# Side-chain changes in a nanobody designed against nucleoside 2-deoxyribosyltransferase

The starting design was a nanobody (VHH) that could not be placed with confidence on its target, nucleoside 2-deoxyribosyltransferase. All structures, and every gain, loss or neutral effect described here, were computed rather than measured.

Target sequence: MNNNLIYICSPYRGEVERNLEYARELTRLALDNSFVPITPHLYLTQVVNDEDRRERERGMSAGKELLQHCKYILIGSRYGLSEGMLEEIKLAMQYEKIELAPSKDGKLIVVYGGQQE

Starting nanobody: DVQLVESGGGLVQPGGSLRLSCAASESIFSGALMAWYRQGPGEQRELVAVISSDGATAYADSVKGRFTISRDNAKNMVYLLMSNLRPEDTAVYYCNRGSRGPWGQGTQVTVSS

Predicted complex (target, then binder):
């Protein structure tokens, strides 16, 4: 069974509306390229208070669990790498997730770990 | 098969500085994360620093404020500037485009005790 799940790693805190729009953009890009996007900060943030340390930790822990089940990661660095993104990137490298990146043509191409053809 | 070639290691006194270089083979990908890892005596390889294709960086807590990662995308080069070195930083340092092999030979950094 092929795993087409792709974790969408992009910022949330700070300029929240801008960051959510970017997350939606990346999610759409993954869909347009026949991947199944997993974008926890589009929905977990609707049910946890990100300003409450305990709730934020639970949300981040849930996201990390979801990442563990994804074969791929898409790292959206347009607005930099947030602290939460860095934790996810460390796990993605440790778990050897395959990184995809956008090409000029709006495709997702394998950047790292392209042994899965 | 094209290699990753790390260089710039050496023997240095506590408080000293070194600049490591990594020459990576030609990549068919753009936008790749690059990273430095290290492996100390009897330890598992650990992530030290990461840099995105756009130059955004992140560091392990143990080196934050002392190490600086940078890259030259045109030359497929990655660098690690290490300052205020301590005996705990003694390790073989590796660069890679992720945590998967192949790994280069690495470059030994030894901070004298």

Residues are numbered sequentially along each chain, not by an antibody scheme, and belong to the nanobody unless assigned to the target. Each mutant was built on and compared with the reference, meaning the best design up to that point.

## 1. L33G+A56M

With L33G+A56M, predicted binding went down. The changes removed a hydrophobic side chain from CDR1 and lengthened one in CDR2. Neither design had a reliable placement, so contacts could not explain the loss, and the starting design remained the reference.

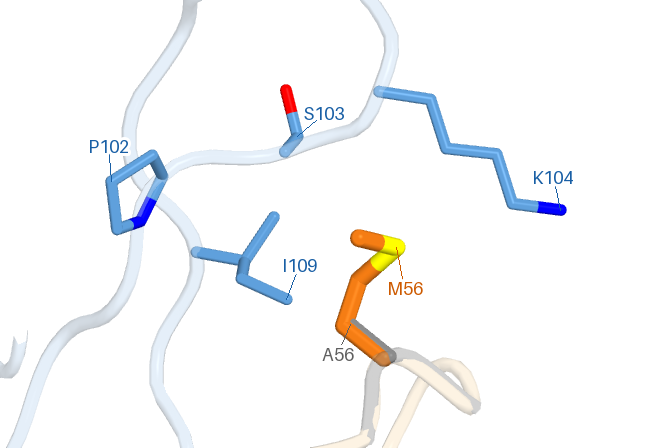
A56M near target Pro102, Ser103, Lys104 and Ile109, with the old binder laid onto the new pose; in the close-ups, old side chains are gray, new ones orange and target residues blue. Here and below, any dashes link polar atoms that lie close in one sampled model; the text goes by what most predictions agree on, which may be fewer bonds.

## 2. G31N+R100Y

Computed binding for G31N+R100Y was essentially unaltered. In CDR3, Tyr100 hydrogen-bonded to the backbone of target Glu96, Lys97 and Ile98 and lay against target Glu96, Lys97, Tyr112 and Gly113, while its own backbone bonded to that tyrosine. Asn31 in CDR1 grazed target Ala101, Ile109 and Val111. These plausible contacts brought no advantage, and neither change was kept.

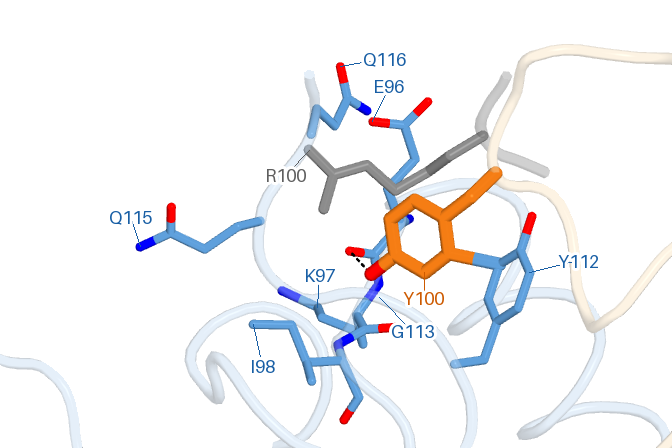
R100Y with target Glu96, Lys97, Ile98, Tyr112 and Gly113.

## 3. R100V

R100V made no appreciable difference to predicted complex formation. The short, branched valine that replaced the long, charged arginine only brushed target Lys97 and Tyr112. Arg100 was retained.

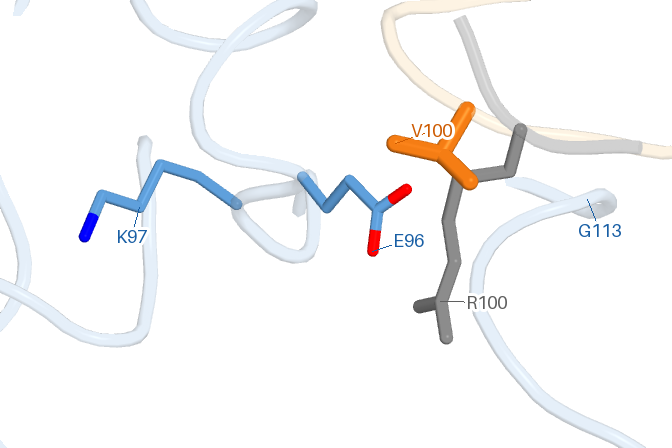
R100V near target Glu96, Lys97 and Gly113, with the old binder laid onto the new pose.

## 4. R100H

In models of the complex, R100H bound about as favorably as the reference, which stayed in place. The placement remained uncertain. With valine and histidine both neutral, the side chain at position 100 appeared to matter little at this stage.

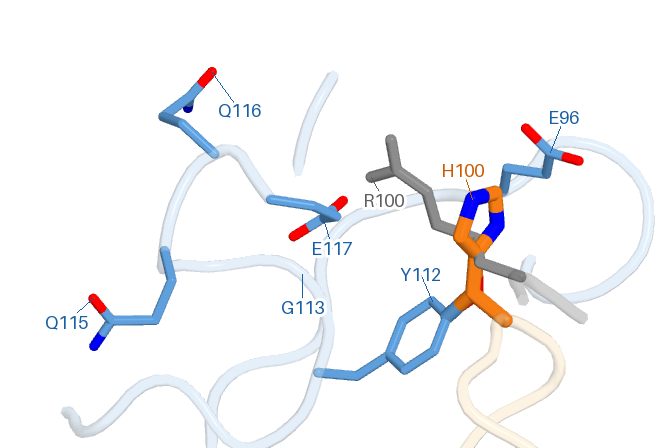
R100H near target Glu96, Tyr112 and Gly113.

## 5. T57N

T57N improved predicted binding and became the reference. The nanobody now had a discernible placement, with Asn57 of CDR2 lightly touching target Leu81 and Leu86. So faint a contact did not explain the gain. Asparagine tolerates backbone conformations that the β-branched threonine disfavors, so an effect on loop shape was one possibility.

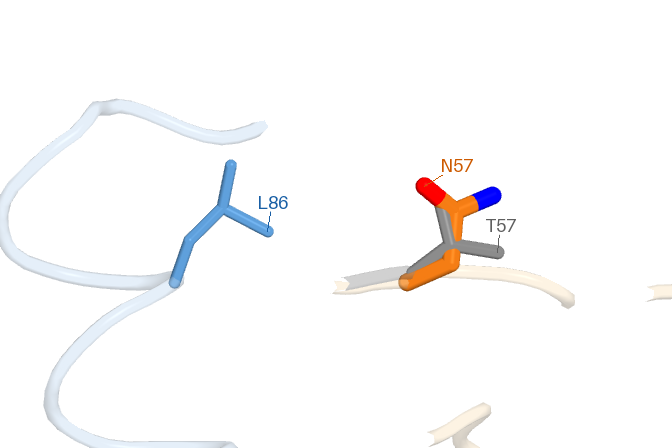
T57N beside target Leu86, with the old binder laid onto the new pose.

## 6. R97T+S99D

With R97T+S99D, both in CDR3, predicted binding fell and the placement became unreliable. Arg97 had made no consistent contact, and Ser99 had grazed target Glu96. An aspartate near that glutamate may have been repelled, although the loss of the arginine could also have contributed. The pair was discarded.

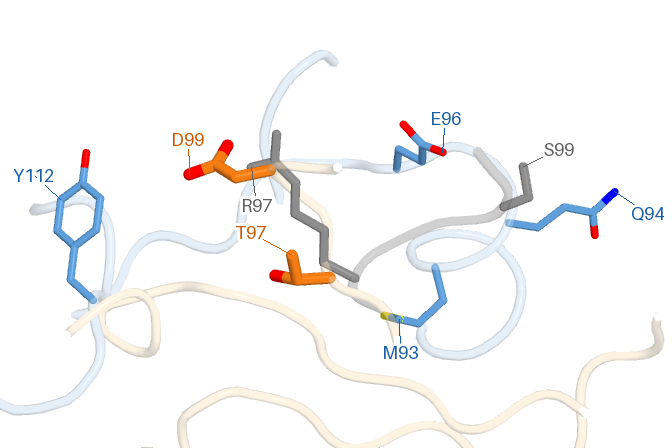
S99D and R97T near target Met93, Gln94, Glu96 and Tyr112, with the mutant laid onto the earlier pose.

## 7. F29L+L33K

For the CDR1 pair F29L+L33K, computed binding was weaker, and no dependable pose remained. Phe29 had lacked a stable contact, whereas Leu33 had sat lightly against target Ile75, Ile89, Met93 and Glu99. A charged lysine plausibly suited this mostly hydrophobic patch poorly, but it was not tested alone. The reference was unchanged.

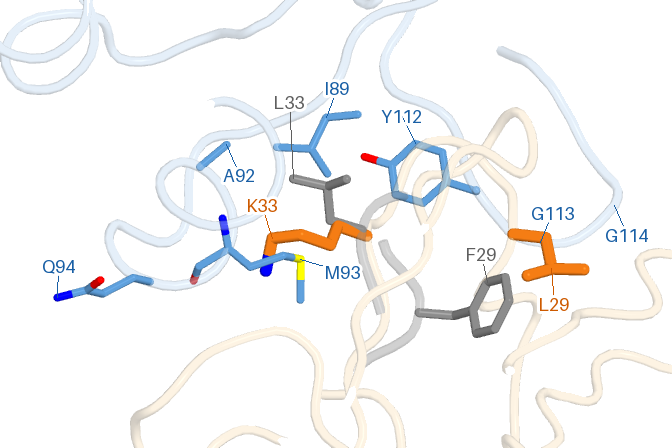
L33K and F29L near target Ile89, Met93 and Tyr112, with the mutant laid onto the earlier pose.

## 8. G31S+V50A

G31S+V50A caused a large loss in predicted complex formation and was dropped. Gly31 had made no lasting contact, while Val50 in CDR2 had just reached Ile89 and Met93 on a target helix. Shortening the valine may have removed hydrophobic support, or the serine may have constrained CDR1. The mutant could no longer be positioned reliably.

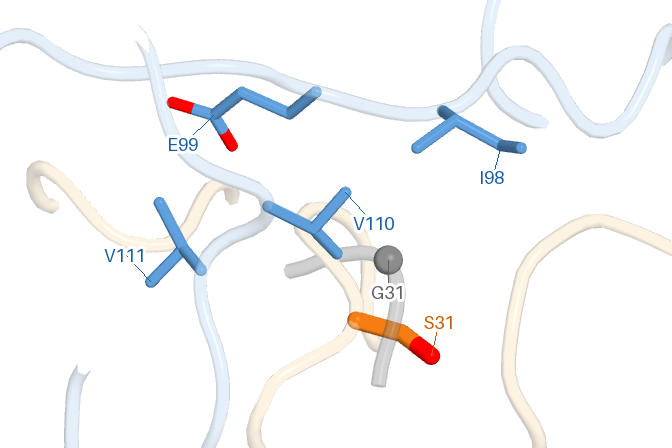
G31S near target Ile98, Glu99, Val110 and Val111, with the mutant laid onto the earlier pose.

## 9. G31R+R100G

In the modelled complex, G31R+R100G bound more favorably than the reference and replaced it. Where glycine had offered no side chain, Arg31 rested on Ile109 and Val111 of a target strand, a surface suited to the aliphatic stem of arginine. Gly100 grazed target Glu96, as Arg100 had.

The pose also shifted, seating Val50 against target Leu86 but bringing framework Asp61 near the like-charged target Glu83. The added packing may have outweighed that repulsion, though neither change could be credited alone.

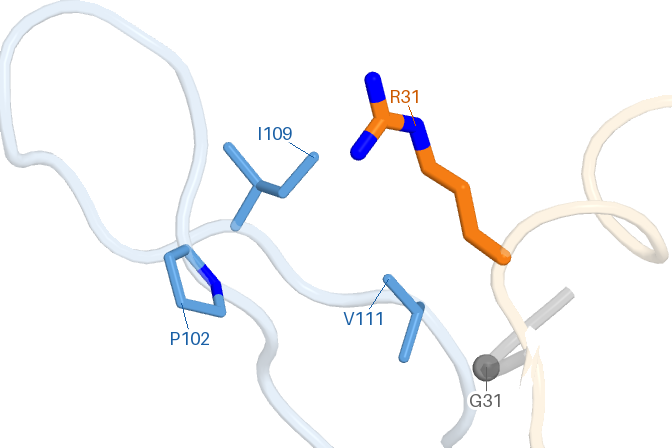
G31R with target Pro102, Ile109 and Val111, with the old binder laid onto the new pose.

## 10. A32R

A32R greatly worsened predicted binding and was not kept. Ala32 in CDR1 had lain just within reach of target Glu99 and Val111. Although arginine might in principle have paired with the glutamate, the placement became uncertain, suggesting too little room for a long side chain.

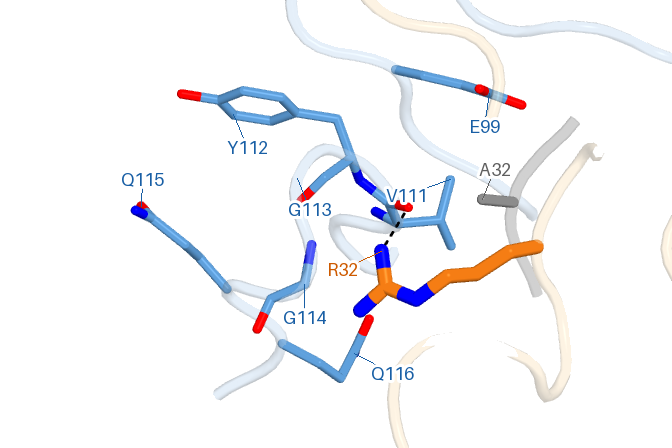
A32R near target Glu99, Val111 and Tyr112.

## 11. A32F

With A32F, predicted binding dropped sharply, and again no reliable pose emerged. A charged side chain and an aromatic one had each been costly here, which pointed to size as the likely problem. Ala32 was retained.

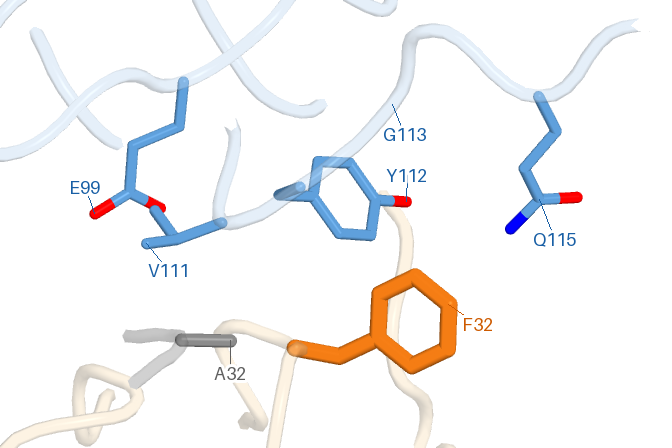
A32F near target Glu99, Val111 and Tyr112.

## 12. G100K+G101R

Computed binding for G100K+G101R was tighter, and this CDR3 mutant became the reference. Gly100 had only skimmed target Glu96, whereas Lys100 lay against it and formed a backbone hydrogen bond to it. Arg101 settled against target Tyr112, where glycine had made no regular contact, and Phe29 also came to rest on that residue.

Arginine stacks well with aromatic rings, and replacing two glycines may have stiffened the loop. The separate contributions of the changes were not resolved.

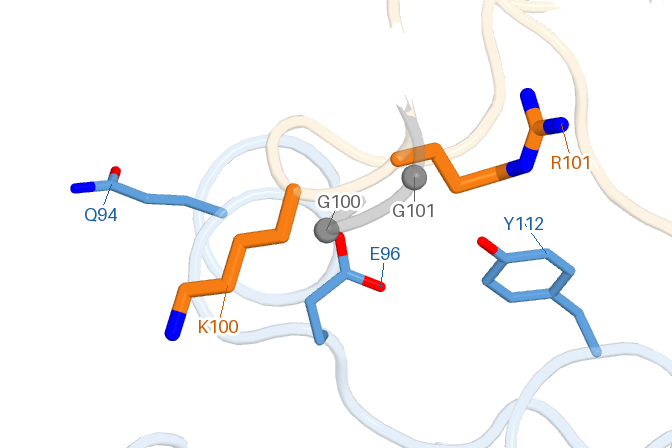
G100K and G101R with target Gln94, Glu96 and Tyr112.

## 13. R31Q+A35G

R31Q+A35G led to a large loss in predicted complex formation and was rejected. Arg31 had leaned on target Val111, but the shorter Gln31 only grazed target Ile109 and Val111. Gly35 lacked the methyl group with which Ala35, also in CDR1, had met target Met93.

The contact of Phe29 with target Tyr112 disappeared too, as did salt bridges from framework Lys64 to target Glu83 and from Arg97 to target Glu99. The two local losses seemed to have loosened the wider interface.

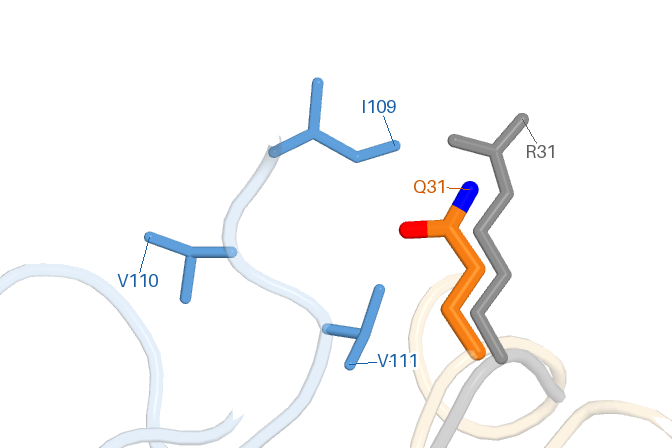
R31Q with target Ile109, Val110 and Val111.

## 14. Y59S+R101F

In the models, Y59S+R101F bound far less favorably than the reference, which was retained. Position 59 in CDR2 only brushed target Leu86 with either side chain. Phe101, despite its ring, did not maintain the contact that Arg101 had made with target Tyr112.

Phe29 also left that tyrosine, Arg97 lost its salt bridge to target Glu99, and Lys100 lost its backbone bond to target Glu96. This pattern suggested a disturbed CDR3, without excluding a role for Ser59.

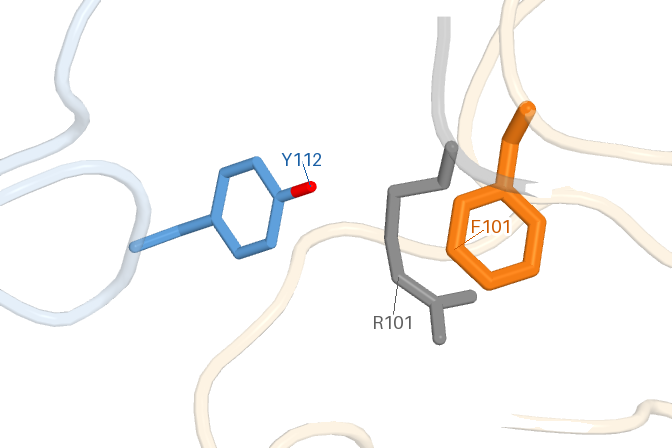
R101F beside target Tyr112.

## 15. V50E+R97T

V50E+R97T strongly worsened predicted binding and left no trustworthy pose. Val50 had rested on target Leu86, a poor partner for a carboxylate. Arg97 had both paired with target Glu99 and lain against target Tyr112, and threonine had neither the charge nor the reach to replace it. Either change could have accounted for the loss, and neither was kept.

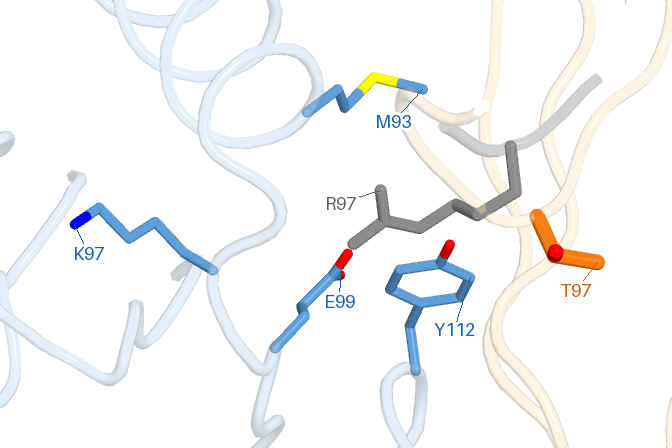
R97T near target Met93, Lys97, Glu99 and Tyr112.

## 16. Y59N+R101S

With Y59N+R101S, predicted binding declined, and the reference stood. Asn59 kept the marginal contact of Tyr59 with target Leu86, while Ser101 hydrogen-bonded to target Tyr112 in place of the arginine's packing. Phe29 lost that tyrosine, and the salt bridge from Lys64 to target Glu83 broke.

The new hydrogen bond may explain why the loss was milder than with Y59S+R101F, although the mutants differed at both positions.

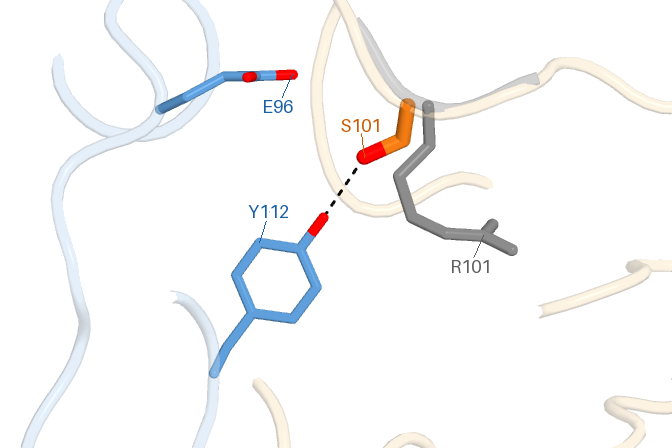
R101S with target Glu96 and Tyr112.

## 17. D54Y+R97F

Computed binding for D54Y+R97F was much weaker, and the pair was set aside. Asp54 in CDR2 had hydrogen-bonded to target Ser77, which Tyr54 merely grazed. Phe97 lay against target Val111 and Tyr112 but could not form the arginine's salt bridge with target Glu99.

The pose shifted, and Phe29, Arg31 and Leu33 lost their packing against target Tyr112, Val111 and Ile89, respectively. The two polar interactions may have helped to hold the nanobody in register.

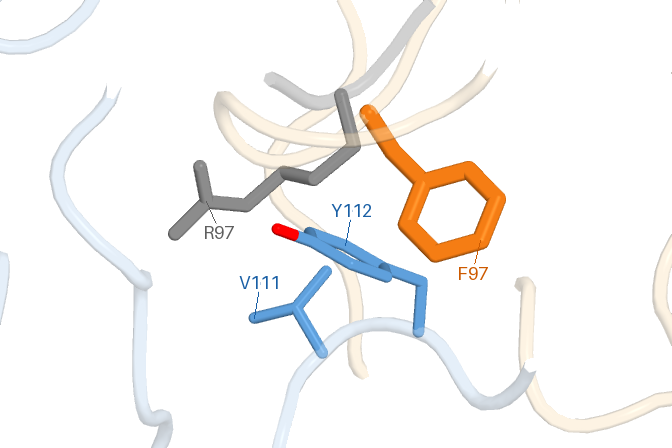
R97F with target Val111 and Tyr112, with the old binder laid onto the new pose.

## 18. A32W+L33Y

A32W+L33Y produced a large loss in predicted complex formation and was discarded. Ala32 had by now been nestled against target Tyr112, whereas Trp32 only brushed target Val111. Leu33 had lain on target Ile89 and Met93, with a backbone hydrogen bond to target Glu99; Tyr33 met target Ile75 and Leu81 instead.

Phe29 and Arg31 lost their packing as well. The added bulk probably displaced CDR1, consistent with the single changes at position 32.

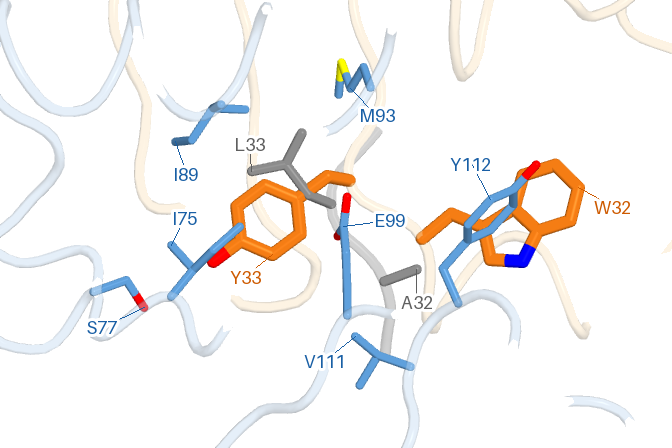
L33Y and A32W with target Ile75, Ile89, Met93, Glu99, Val111 and Tyr112.

## The final design and what the target favors

The best design was mutant 12, which differed from the start by G31R+T57N+R100K+G101R. Its predicted binding was far better than that of the starting nanobody, and its interface was modelled with moderate confidence.

Final nanobody: DVQLVESGGGLVQPGGSLRLSCAASESIFSRALMAWYRQGPGEQRELVAVISSDGANAYADSVKGRFTISRDNAKNMVYLLMSNLRPEDTAVYYCNRGSKRPWGQGTQVTVSS

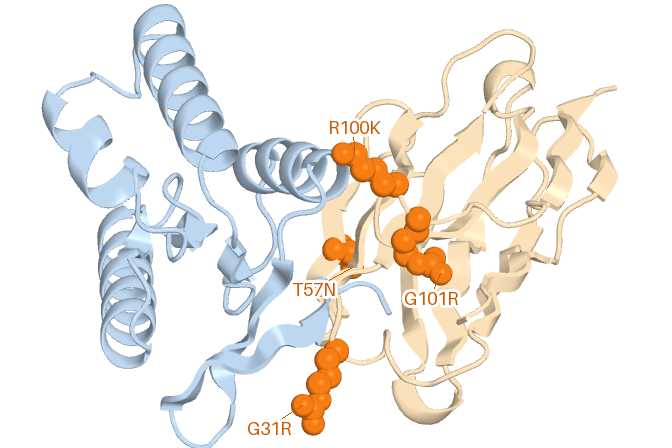
The final complex, with the target in pale blue, the nanobody in pale orange and the side chains that differ from the start as orange spheres.

The predictions favored modestly sized hydrophobic side chains along the target helix. Val50 and Ala58 covered target Leu86, Leu33 met target Ile89 and Met93, and Ala35 also met that methionine. Framework Tyr37 and Leu47 added packing against target Met93 and Lys90, respectively, and Ala56 sat on target loop residues Gly80 and Leu81. On the target strand, Phe29, Ala32, Arg97 and Arg101 surrounded Tyr112, and the long side chain of Arg31 reached Val111.

Polar contacts completed the modelled interface: salt bridges from Arg97 to target Glu99 and from Lys64 to target Glu83, a hydrogen bond from Asp54 to target Ser77, and backbone bonds from Leu33 to target Glu99 and from Ser99 and Lys100 to target Glu96. Asn57 was favored over threonine without an evident contact to explain it. The proximity of Asp61 to target Glu83 remained a possible liability.

The clearest feature to avoid was bulk at position 32, where single changes isolated the effect. On the less direct evidence of paired changes, the predictions also disfavored charge at positions 33 and 50, shrinking the residues at 33, 35 and 50, and giving up Asp54 or the arginines at 31, 97 and 101.